The binder covers a mostly helical surface on a Fido domain-containing protein from Agaricomycetes, where exposed aromatic and aliphatic side chains lie among charged ones. It is a 71-residue minibinder whose first and third helices make most of the contacts, while the second touches a target loop. Every structure and every effect described here comes from a computed prediction of the interface, not from measurement.

Target sequence, possibly one domain of the protein: MSSAAPRLARLFTPTYARMINAQIVHPAVSQLVKRNELQSALARPLHVAMYEPHKPASYLAASLSYGMIKGHPFLDGNKRTAFFLANEYLRAQGKPGLADSGEVHKDLTAVADRYIRVASGEIDVDGLEEGPRR

Starting binder: MSLEEIFQKVLELIRKFAAILVPFGDRKDDSKLRKKYKEERAKMSDDEKKKLYKDLMDASTKYLKKKLKEQ

Backbone model:
């Protein structure tokens, strides 16, 4: 199954992610503390597209944010940076973003709850995607 | 707008948007940042928050689509 994953991998670079994180944590200074974890997280959508080609765009975006949350590449703002990147990844593929339902605050709260649960180990990438609630 | 101008707009909007990302967790040790975001949120209506999100997402989508065309 062909997807935009190879082309998006060239745009969702460590430099891009660092510039996003810098805005999110401002006025604190952005610090990349685990360069290899950032590279790994950003590579996850392409890996999924290559080895699990049936996975939808929502799973690819969830895999990106999962890698960011679990890899913890930045000193701070990993969940917020992950949200922005995953949201962009979805919209770049012509899909609705994570908070596009028209109730932005409610949508953000629901996504944040799932991200926090990923960080604690309560849910995995399937739970992070629009899979069954637990 | 040029690609660079769109990107600078995206960065500007992300910084403003950060104030409403508080549900994702703030650092506990940064009370100055938490106070700043609380003050910024208190000034924003629900409609203003919706507009900020829409403007950010539209600008970022425009940026990425333009970058993809130039690949």
């Amino acid at each position: 199954m062909s997807s935009a994953a190879p082309r998006l991998a060239r745009l969702f670079t460590p430099t891009y992610a660092r510039m996003i994180n810098a805005q999110i944590v401002h006025p604190a200074v952005s610090q990349l503390v685990k360069r290899n974890e950032l590279q790994s997280a950003l590579a996850r959508p392409l890996h999924v597209a290559m080895y699990e080609p049936h996975k939808p765009a929502s799973y690819l975006a969830a895999s990106l944010s999962y890698g960011m949350i679990k890899g913890h590449p930045f000193l701070d703002g990993n969940k917020r940076t992950a949200f922005f990147l995953a949201n962009e990844y979805l919209r770049a593929q012509g899909k609705p973003g994570l908070a596009d339902s028209g109730e932005v605050h409610k949508d953000l709260t629901a996504v944040a709850d799932r991200y926090i649960r990923v960080a604690s180990g309560e849910i995995d990438v399937d739970g992070l995607e629009e899979g069954p609630r637990r | 707008m040029s690609l660079e101008e769109i990107f600078q707009k995206v960065l500007e909007l992300i910084r403003k948007f950060a104030a409403i990302l508080v549900p994702f967790g703030d650092r506990k040790d940064d009370s100055k940042l938490r106070k700043k975001y609380k003050e910024e949120r208190a000034k924003m209506s629900d409609d203003e928050k919706k507009k900020l999100y829409k403007d950010l997402m539209d600008a970022s989508t425009k940026y990425l689509k333009k970058k993809l065309k130039e690949q």

On binder helix 1, Ile14 sits among target Ile20, Gln23, Ile24 and Phe84, and binder Phe24 lies against target Lys79, Arg80, Phe83, Val111, Ala112 and Tyr115. On helix 3, binder Tyr53 hydrogen-bonds to target Asn87 and Asp100, and binder Asp58 pairs with target Arg91. All mutations are in the binder. Each variant is built on and compared with the baseline, the best design so far.

Arg15Lys with Ser60Ala leaves predicted binding about the same. The lysine on helix 1 keeps the arginine's contact with target His26 and adds Gln23. On helix 3, the alanine rests against target Glu88 as the serine does, and also reaches Phe84. Both mutations roughly preserve size and charge, which may be why they are tolerated. The starting design remains the baseline.

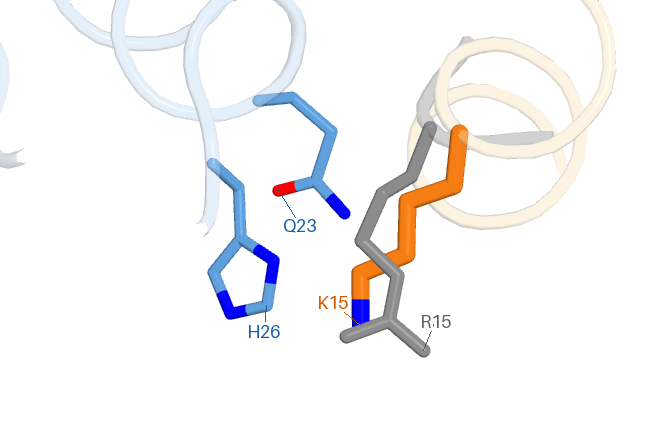
Arg15Lys beside target Gln23 and His26, with the old side chain gray, the new one orange and target residues blue. In every panel, a dashed line is a polar contact in that particular model; the description keeps to bonds found in a majority of the models.

Arg15Ala, Leu64Ile and Gln71Ser together have a neutral predicted effect and are not kept. The alanine gives up target His26, while the isoleucine retains target Phe12 and Glu88 and adds Tyr16. At the binder's C-terminus, serine loses the glutamine's hydrogen bond to the backbone of target Arg7. The lost contacts appear dispensable, although a new salt bridge from binder Asp26 to target Arg80 could be compensating.

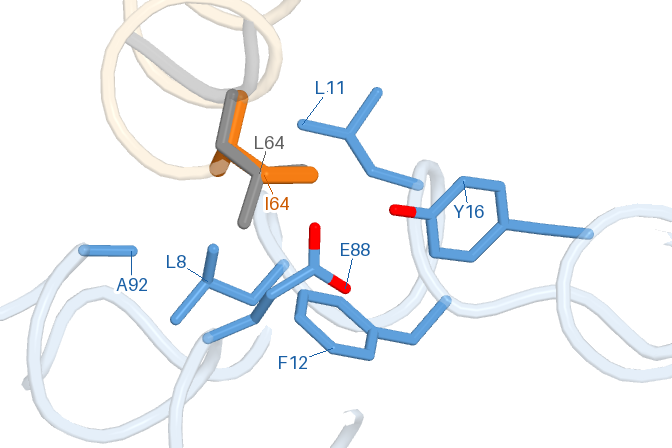
Leu64Ile among target residues including Phe12, Tyr16 and Glu88.

The variant carrying Pro23Leu, Phe24Glu and Gly25Gln is a far poorer predicted binder. It cannot be placed reliably on the target, so its contacts are unknown. A likely cause is the exchange of a well-enclosed aromatic ring for a carboxylate, which is costly to remove from water. Replacing the flanking proline and glycine may also reshape the end of helix 1.

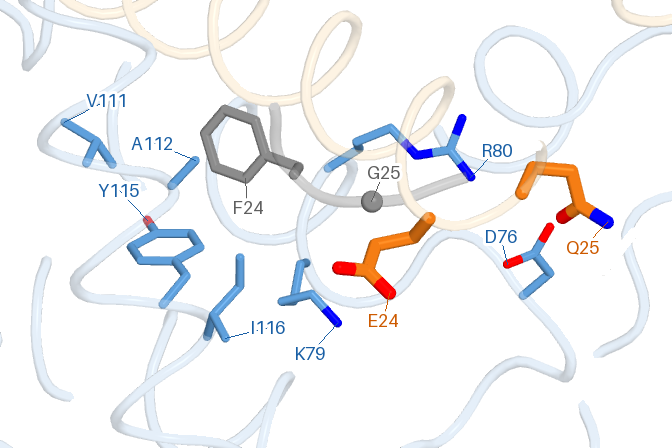
Phe24Glu and Gly25Gln, with the variant laid onto the earlier pose, near target Lys79, Arg80 and Tyr115.

For Tyr53Phe with Gln71Glu, the predicted effect is negative. Phenylalanine still lies against target Ala99 and Val104, but the tyrosine's hydrogen bonds to target Asn87, Asp100 and the Ala99 backbone are gone. The glutamate loses the bond to target Arg7 and only grazes target Leu11. Since the earlier serine loses that same bond without evident cost, the missing tyrosine hydroxyl is the likelier cause.

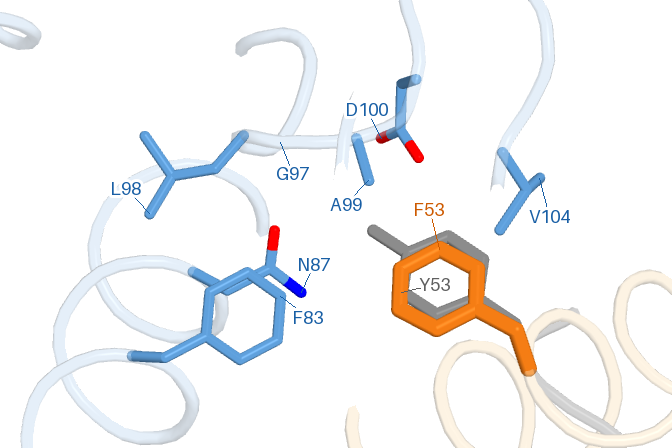
Tyr53Phe with target Phe83, Asn87, Ala99, Asp100 and Val104 around it.

Gly25Asp with Tyr37Arg gives a better predicted binder. In the loop after helix 1, the glycine has no lasting contact, whereas the aspartate forms a salt bridge with target Arg80. On helix 2, the arginine loses the tyrosine's hydrogen bond to the backbone of target His26 and brings a positive charge near that same Arg80. Binder Arg41 also gains a hydrogen bond to target His105. The salt bridge is the most plausible benefit, though neither mutation is tested alone. Both enter the baseline.

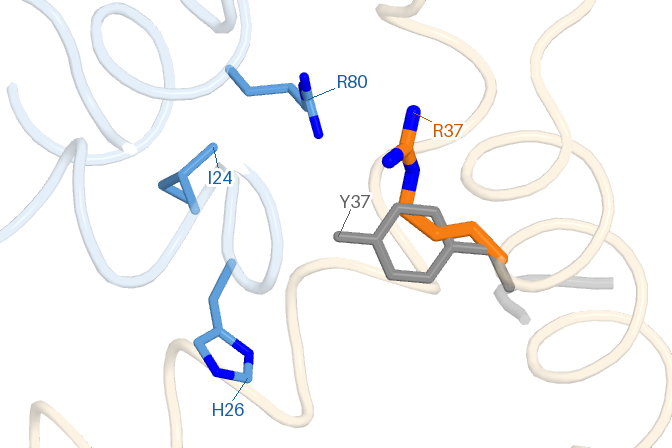
Tyr37Arg near target Ile24, His26 and Arg80.

With Phe7Leu, Arg15Lys and Lys50Val, the prediction hardly moves, and the baseline stands. The leucine keeps target Met19 but no longer reaches Tyr16. The new lysine touches target Gln23 without the hydrogen bond that arginine makes in this baseline, and the valine preserves the contact with target Val104. These positions seem able to accept smaller side chains.

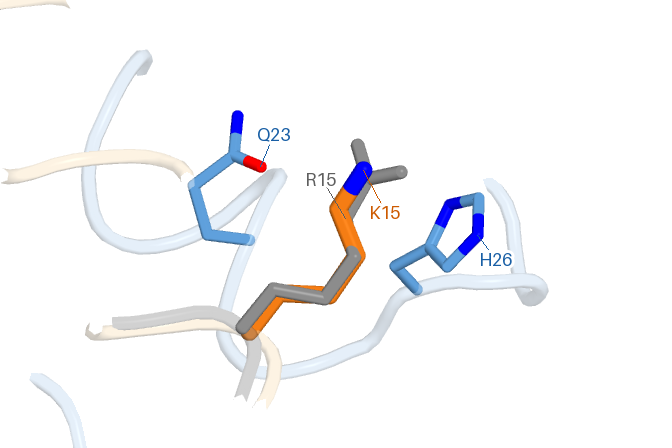
Arg15Lys next to target Gln23 and His26.

Combining Arg15Thr, Arg41Ser and Lys67Trp makes no appreciable predicted difference, so none is retained. Threonine maintains the hydrogen bond to target Gln23, serine drops the one to target His105, and tryptophan adds target Arg10 to the lysine's contact with target Leu11. Either these exchanges matter little or their effects cancel.

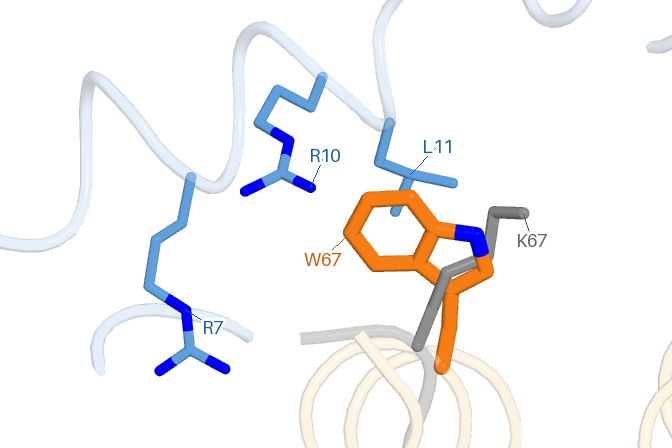
Lys67Trp alongside target Arg7, Arg10 and Leu11.

The Ala18Leu, Lys50Arg and Leu64Asp variant is predicted to bind about as well as the baseline, which stays in place. Binder positions 18 and 50 keep their respective partners, target Ile24 and Val104. The aspartate gives up the leucine's contacts with target Leu8, Phe12 and Ala92, touches target Leu11 and sits near the like charge of target Glu88. That looks unfavorable, and the contacts do not explain why it is tolerated.

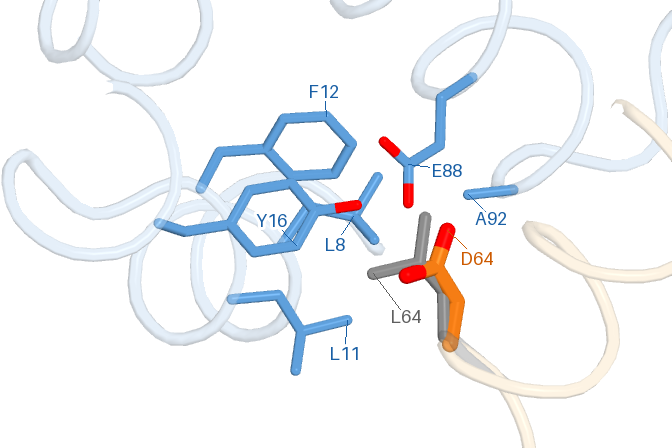
Leu64Asp amid target Leu8, Leu11, Phe12, Glu88 and Ala92.

Phe24His plus Gln71Ala has a negative predicted effect. Histidine holds none of the phenylalanine's contacts in the pocket around target Phe83, Val111 and Tyr115. The alanine also has no stable partner, but the glutamine it replaces only brushes the target in this baseline. The loss therefore probably comes from binder position 24, where a smaller, more polar ring seems a poor match for the nonpolar lining.

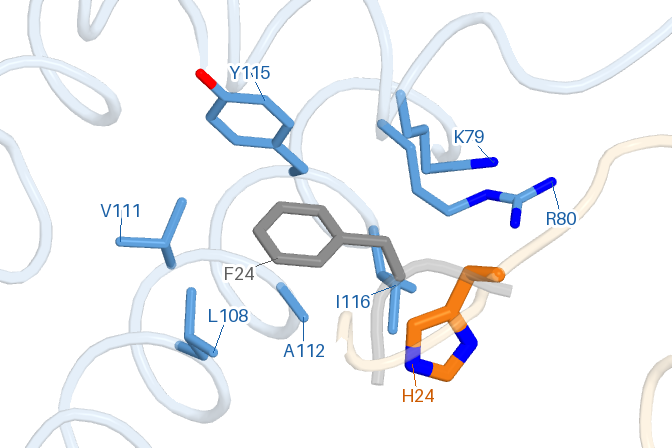
Phe24His with target Lys79, Arg80, Val111, Ala112 and Tyr115.

Arg15Leu and Asp58Ser produce a much poorer predicted binder. The pose changes, and neither new side chain settles on the target. Gone are the arginine's contacts with target Gln23 and His26 and the aspartate's salt bridge to target Arg91. Because binder position 15 accepts lysine, alanine and threonine in other variants, suspicion falls on the lost salt bridge, although an effect specific to leucine cannot be excluded.

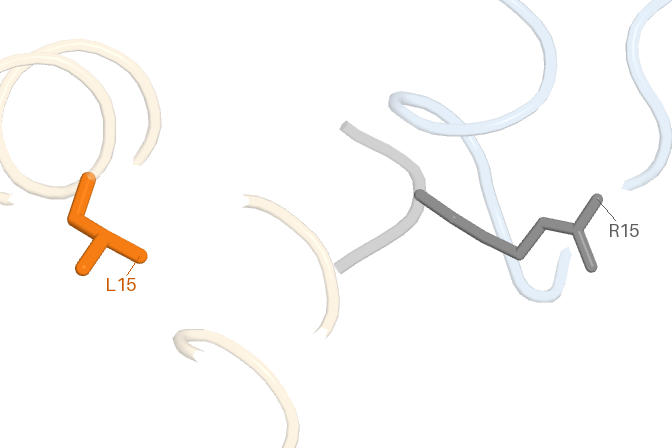
Arg15Leu, with the old binder laid onto the new pose and no target residue near enough to draw.

The predicted effect of Tyr53Pro, Leu64Phe and Leu68Val is strongly negative. Proline removes the tyrosine's hydrogen bonds around target Asn87 and Asp100 and, lacking a backbone NH, may distort helix 3. The phenylalanine shifts to target Leu11 and Tyr16, while the valine loses the leucine's hold on target Arg7, Leu8 and Leu11. Two separate patches along the helix are disrupted, so the proline cannot take all the blame.

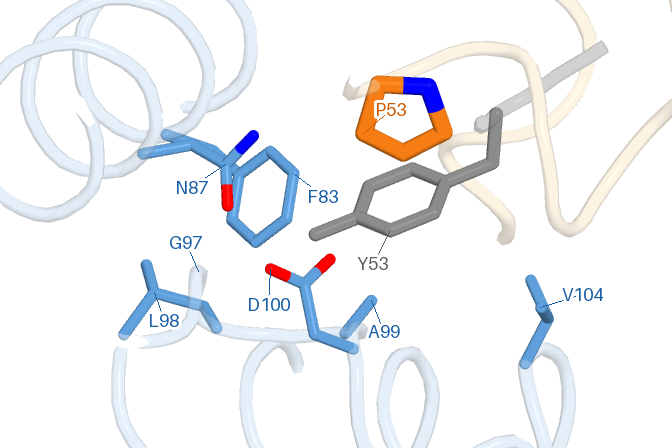
Tyr53Pro facing target Asn87, Ala99, Asp100 and Val104.

Leu64Ile, Lys66Ile and Gln71Leu have a positive predicted effect. Binder Ile64 keeps only target Glu88 of its former partners, and position 66 has no lasting contact before or after. The terminal leucine lies against target Arg7 and Arg10, presumably along their aliphatic stems, where glutamine makes only glancing contact. Binder Tyr53 and Ser60 also gain target Phe83 and Phe84, respectively, and binder Thr61 regains a hydrogen bond to target Arg91. Helix 3 may simply be seated better as a whole. All three mutations join the baseline.

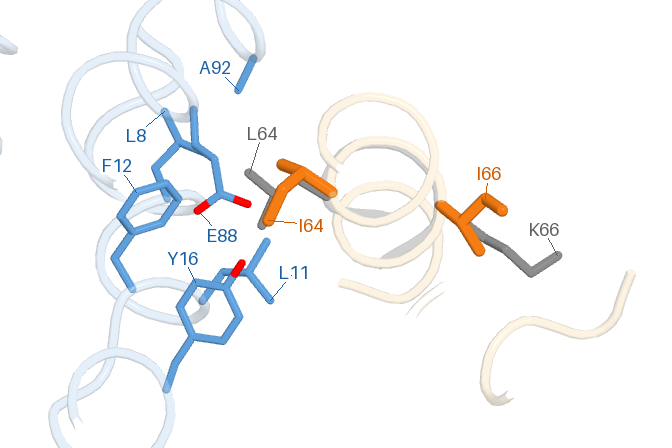
Leu64Ile and Lys66Ile, shown with target Leu8, Phe12, Glu88 and Ala92.

Tyr63His with Lys69Arg makes a poorer predicted binder. Old and new side chains alike only skim the target, at Tyr16 for the first mutation and Arg7 for the second. Elsewhere, binder Met57 loses target Glu88, while binder Arg37 gains a hydrogen bond to the backbone of target Ile24. These small shifts offer no clear explanation.

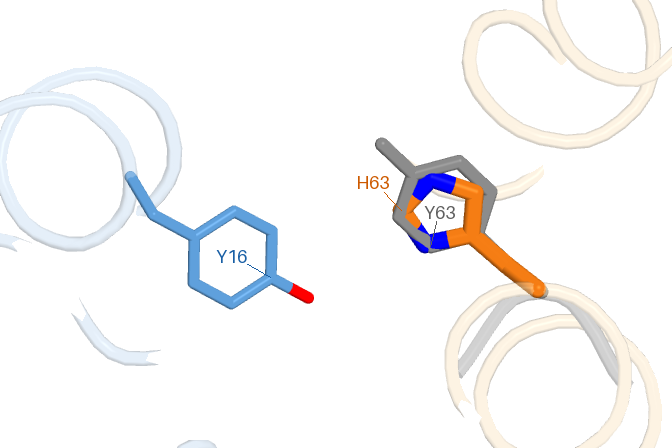
Tyr63His beside target Tyr16.

Asp25Gly and Ile64Leu restore two starting residues, and the predicted effect is negative. Glycine cannot make the salt bridge to target Arg80. The leucine recovers target Phe12, but other helix 3 residues lose contacts with target Phe83, Phe84 and Glu88. The result fits a useful role for binder Asp25, especially as position 64 tolerates some very different residues, but it does not separate the two mutations.

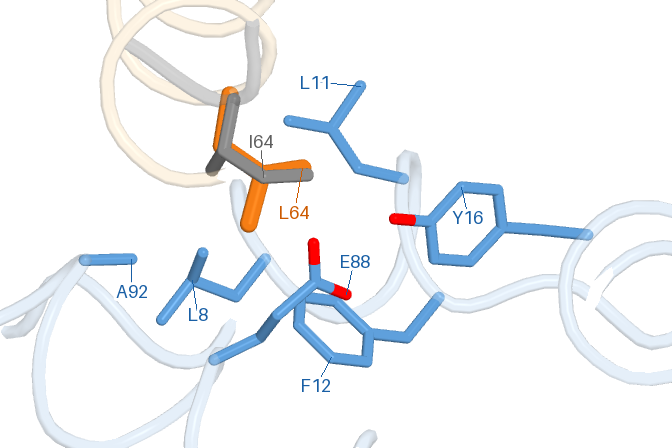
Ile64Leu with nearby target residues including Phe12 and Glu88.

Pairing Pro23Lys with Glu40Ile yields a poorer predicted binder. Like the proline, the lysine lightly touches target Ala112 and Ile116, and it extends loosely toward His105 and Thr109. Binder position 40 has no regular partner in either form. Binder Met57 loses target Phe84 and Glu88, and binder Leu71 loses target Arg7, so the cost may be an indirect change in how the helices sit.

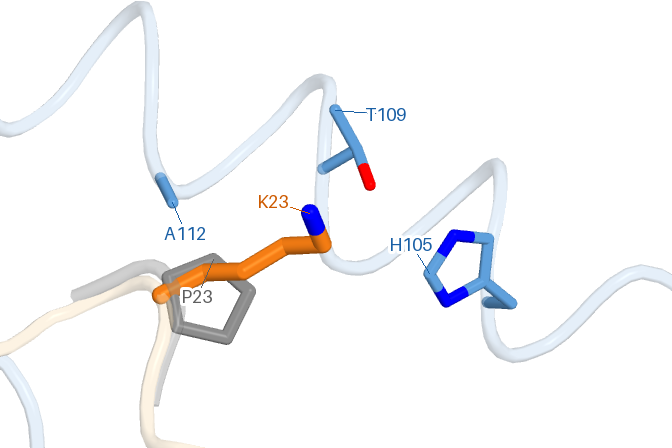
Pro23Lys near target His105, Thr109 and Ala112.

For Ala18Thr, Pro23Lys and Asp26Pro, the predicted effect is also negative. The threonine hydrogen-bonds to target Arg80 and the Ile24 backbone, the lysine bonds to target His105 and Thr109, and the new proline meets target Ile116. Meanwhile, binder Phe17 loses target Phe83 and binder Ile20 loses target Leu108. Added hydrogen bonds must compete with water and may not repay the disturbed packing. Both variants containing Pro23Lys fare worse, though neither isolates it.

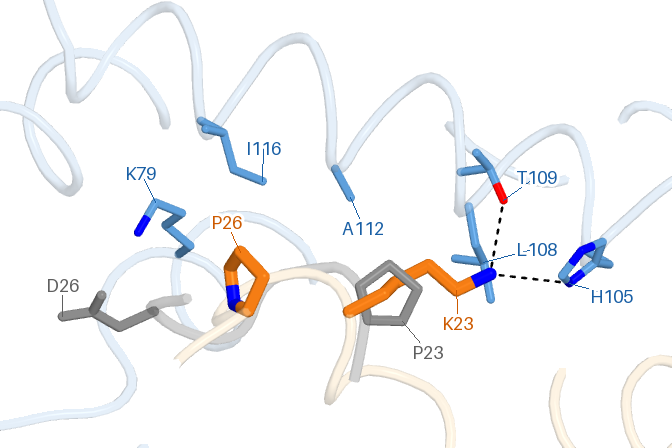
Pro23Lys and Asp26Pro with target Lys79, His105, Thr109 and Ile116.

With Ile14Val, Asp55Glu and Lys67Glu, the design becomes a far poorer predicted binder. Valine touches the same target residues as isoleucine, binder position 55 stays out of the interface, and binder Glu67 still lies against target Leu11. Binder Met57 and Ser60 lose a contact and a hydrogen bond, respectively, with target Glu88. Looser filling by valine or the charge reversal might contribute, but the contacts do not account for so large a drop.

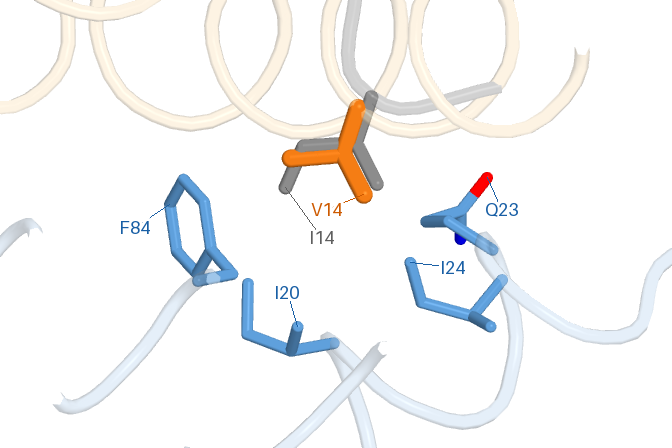
Ile14Val among target Ile20, Gln23, Ile24 and Phe84.

Ile14Ala, Leu56Tyr and Lys65Met have a large negative predicted effect. Alanine keeps target Gln23 and Phe84 but falls short of target Ile20 and Ile24. The tyrosine stays on target Phe84 and adds a hydrogen bond to Glu88, while binder position 65 remains marginal. An underfilled hydrophobic patch would fit both variants that shorten binder Ile14, although the bulkier tyrosine could also be displacing its neighbor Met57, which loses target Phe84 and Glu88.

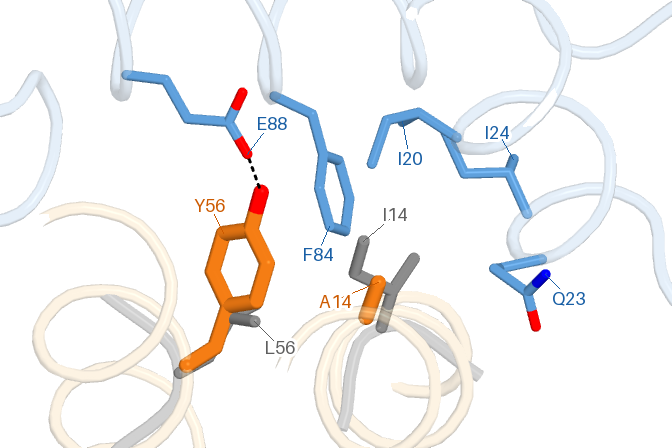
Ile14Ala and Leu56Tyr with target Ile20, Gln23, Ile24, Phe84 and Glu88.

The variant with Val10Phe, Leu11His and Phe24Leu is a much poorer predicted binder. The new phenylalanine reaches target Ile20 and Phe84, and the histidine touches target Met19 and Gln23, but binder Phe7 and Ile14 lose contacts nearby. Of the pocket that binder Phe24 fills, leucine retains only target Ala112. Crowding early in helix 1 and a weakened anchor at its end are both plausible causes.

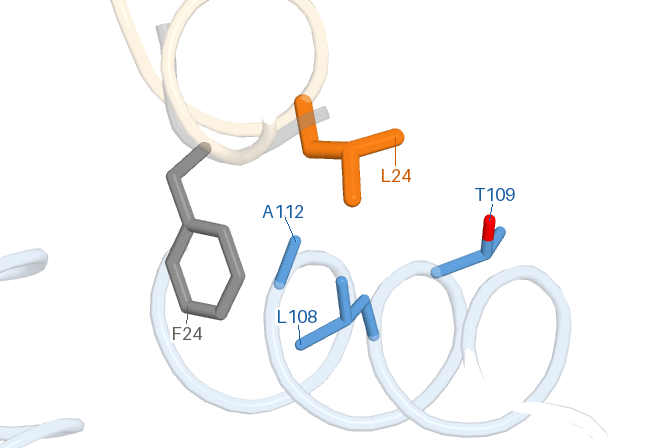
Phe24Leu, with the old binder laid onto the new pose, near target Leu108, Thr109 and Ala112.

The best design overall carries Gly25Asp, Tyr37Arg, Leu64Ile, Lys66Ile and Gln71Leu. It is a far better predicted binder than the starting design, and its interface is modelled with confidence.

Final binder: MSLEEIFQKVLELIRKFAAILVPFDDRKDDSKLRKKRKEERAKMSDDEKKKLYKDLMDASTKYIKIKLKEL

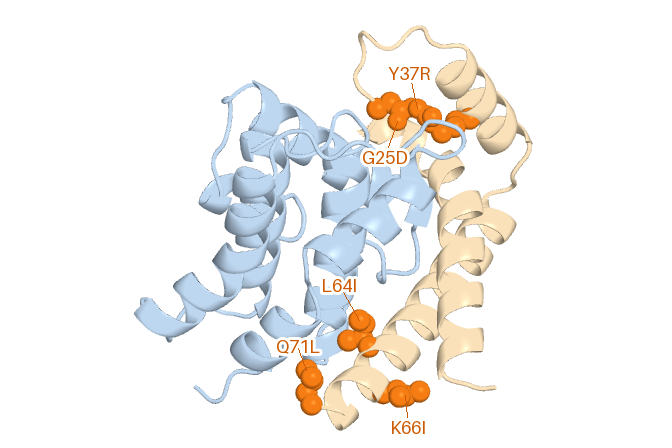
The whole final complex, with the target pale blue, the binder pale orange and side chains that differ from the start as orange spheres.

Since every variant combines mutations, the preferences of single positions are inferences. On binder helix 1, the predictions favor two hydrophobic anchors: a full-sized isoleucine at 14 against target Ile20, Ile24 and Phe84, and phenylalanine at 24 in the pocket around target Phe83 and Tyr115. On helix 3 they favor tyrosine at 53, which offers both a ring for packing and a hydroxyl for target Asn87 and Asp100. Aspartates at binder positions 25 and 58 complement target Arg80 and Arg91. Aliphatic side chains at binder positions 64, 68 and 71 complete the favored interface, with the last two lying along the target's N-terminal helix.

Binder positions 7, 15, 41 and 50 appear more permissive. The predictions disfavor variants that shrink Ile14, replace Phe24 or Pro23, strip the hydroxyl from Tyr53 or put proline there, or remove the charge of Asp58. They favor preserving the packed anchors and salt bridges over adding hydrogen bonds around them.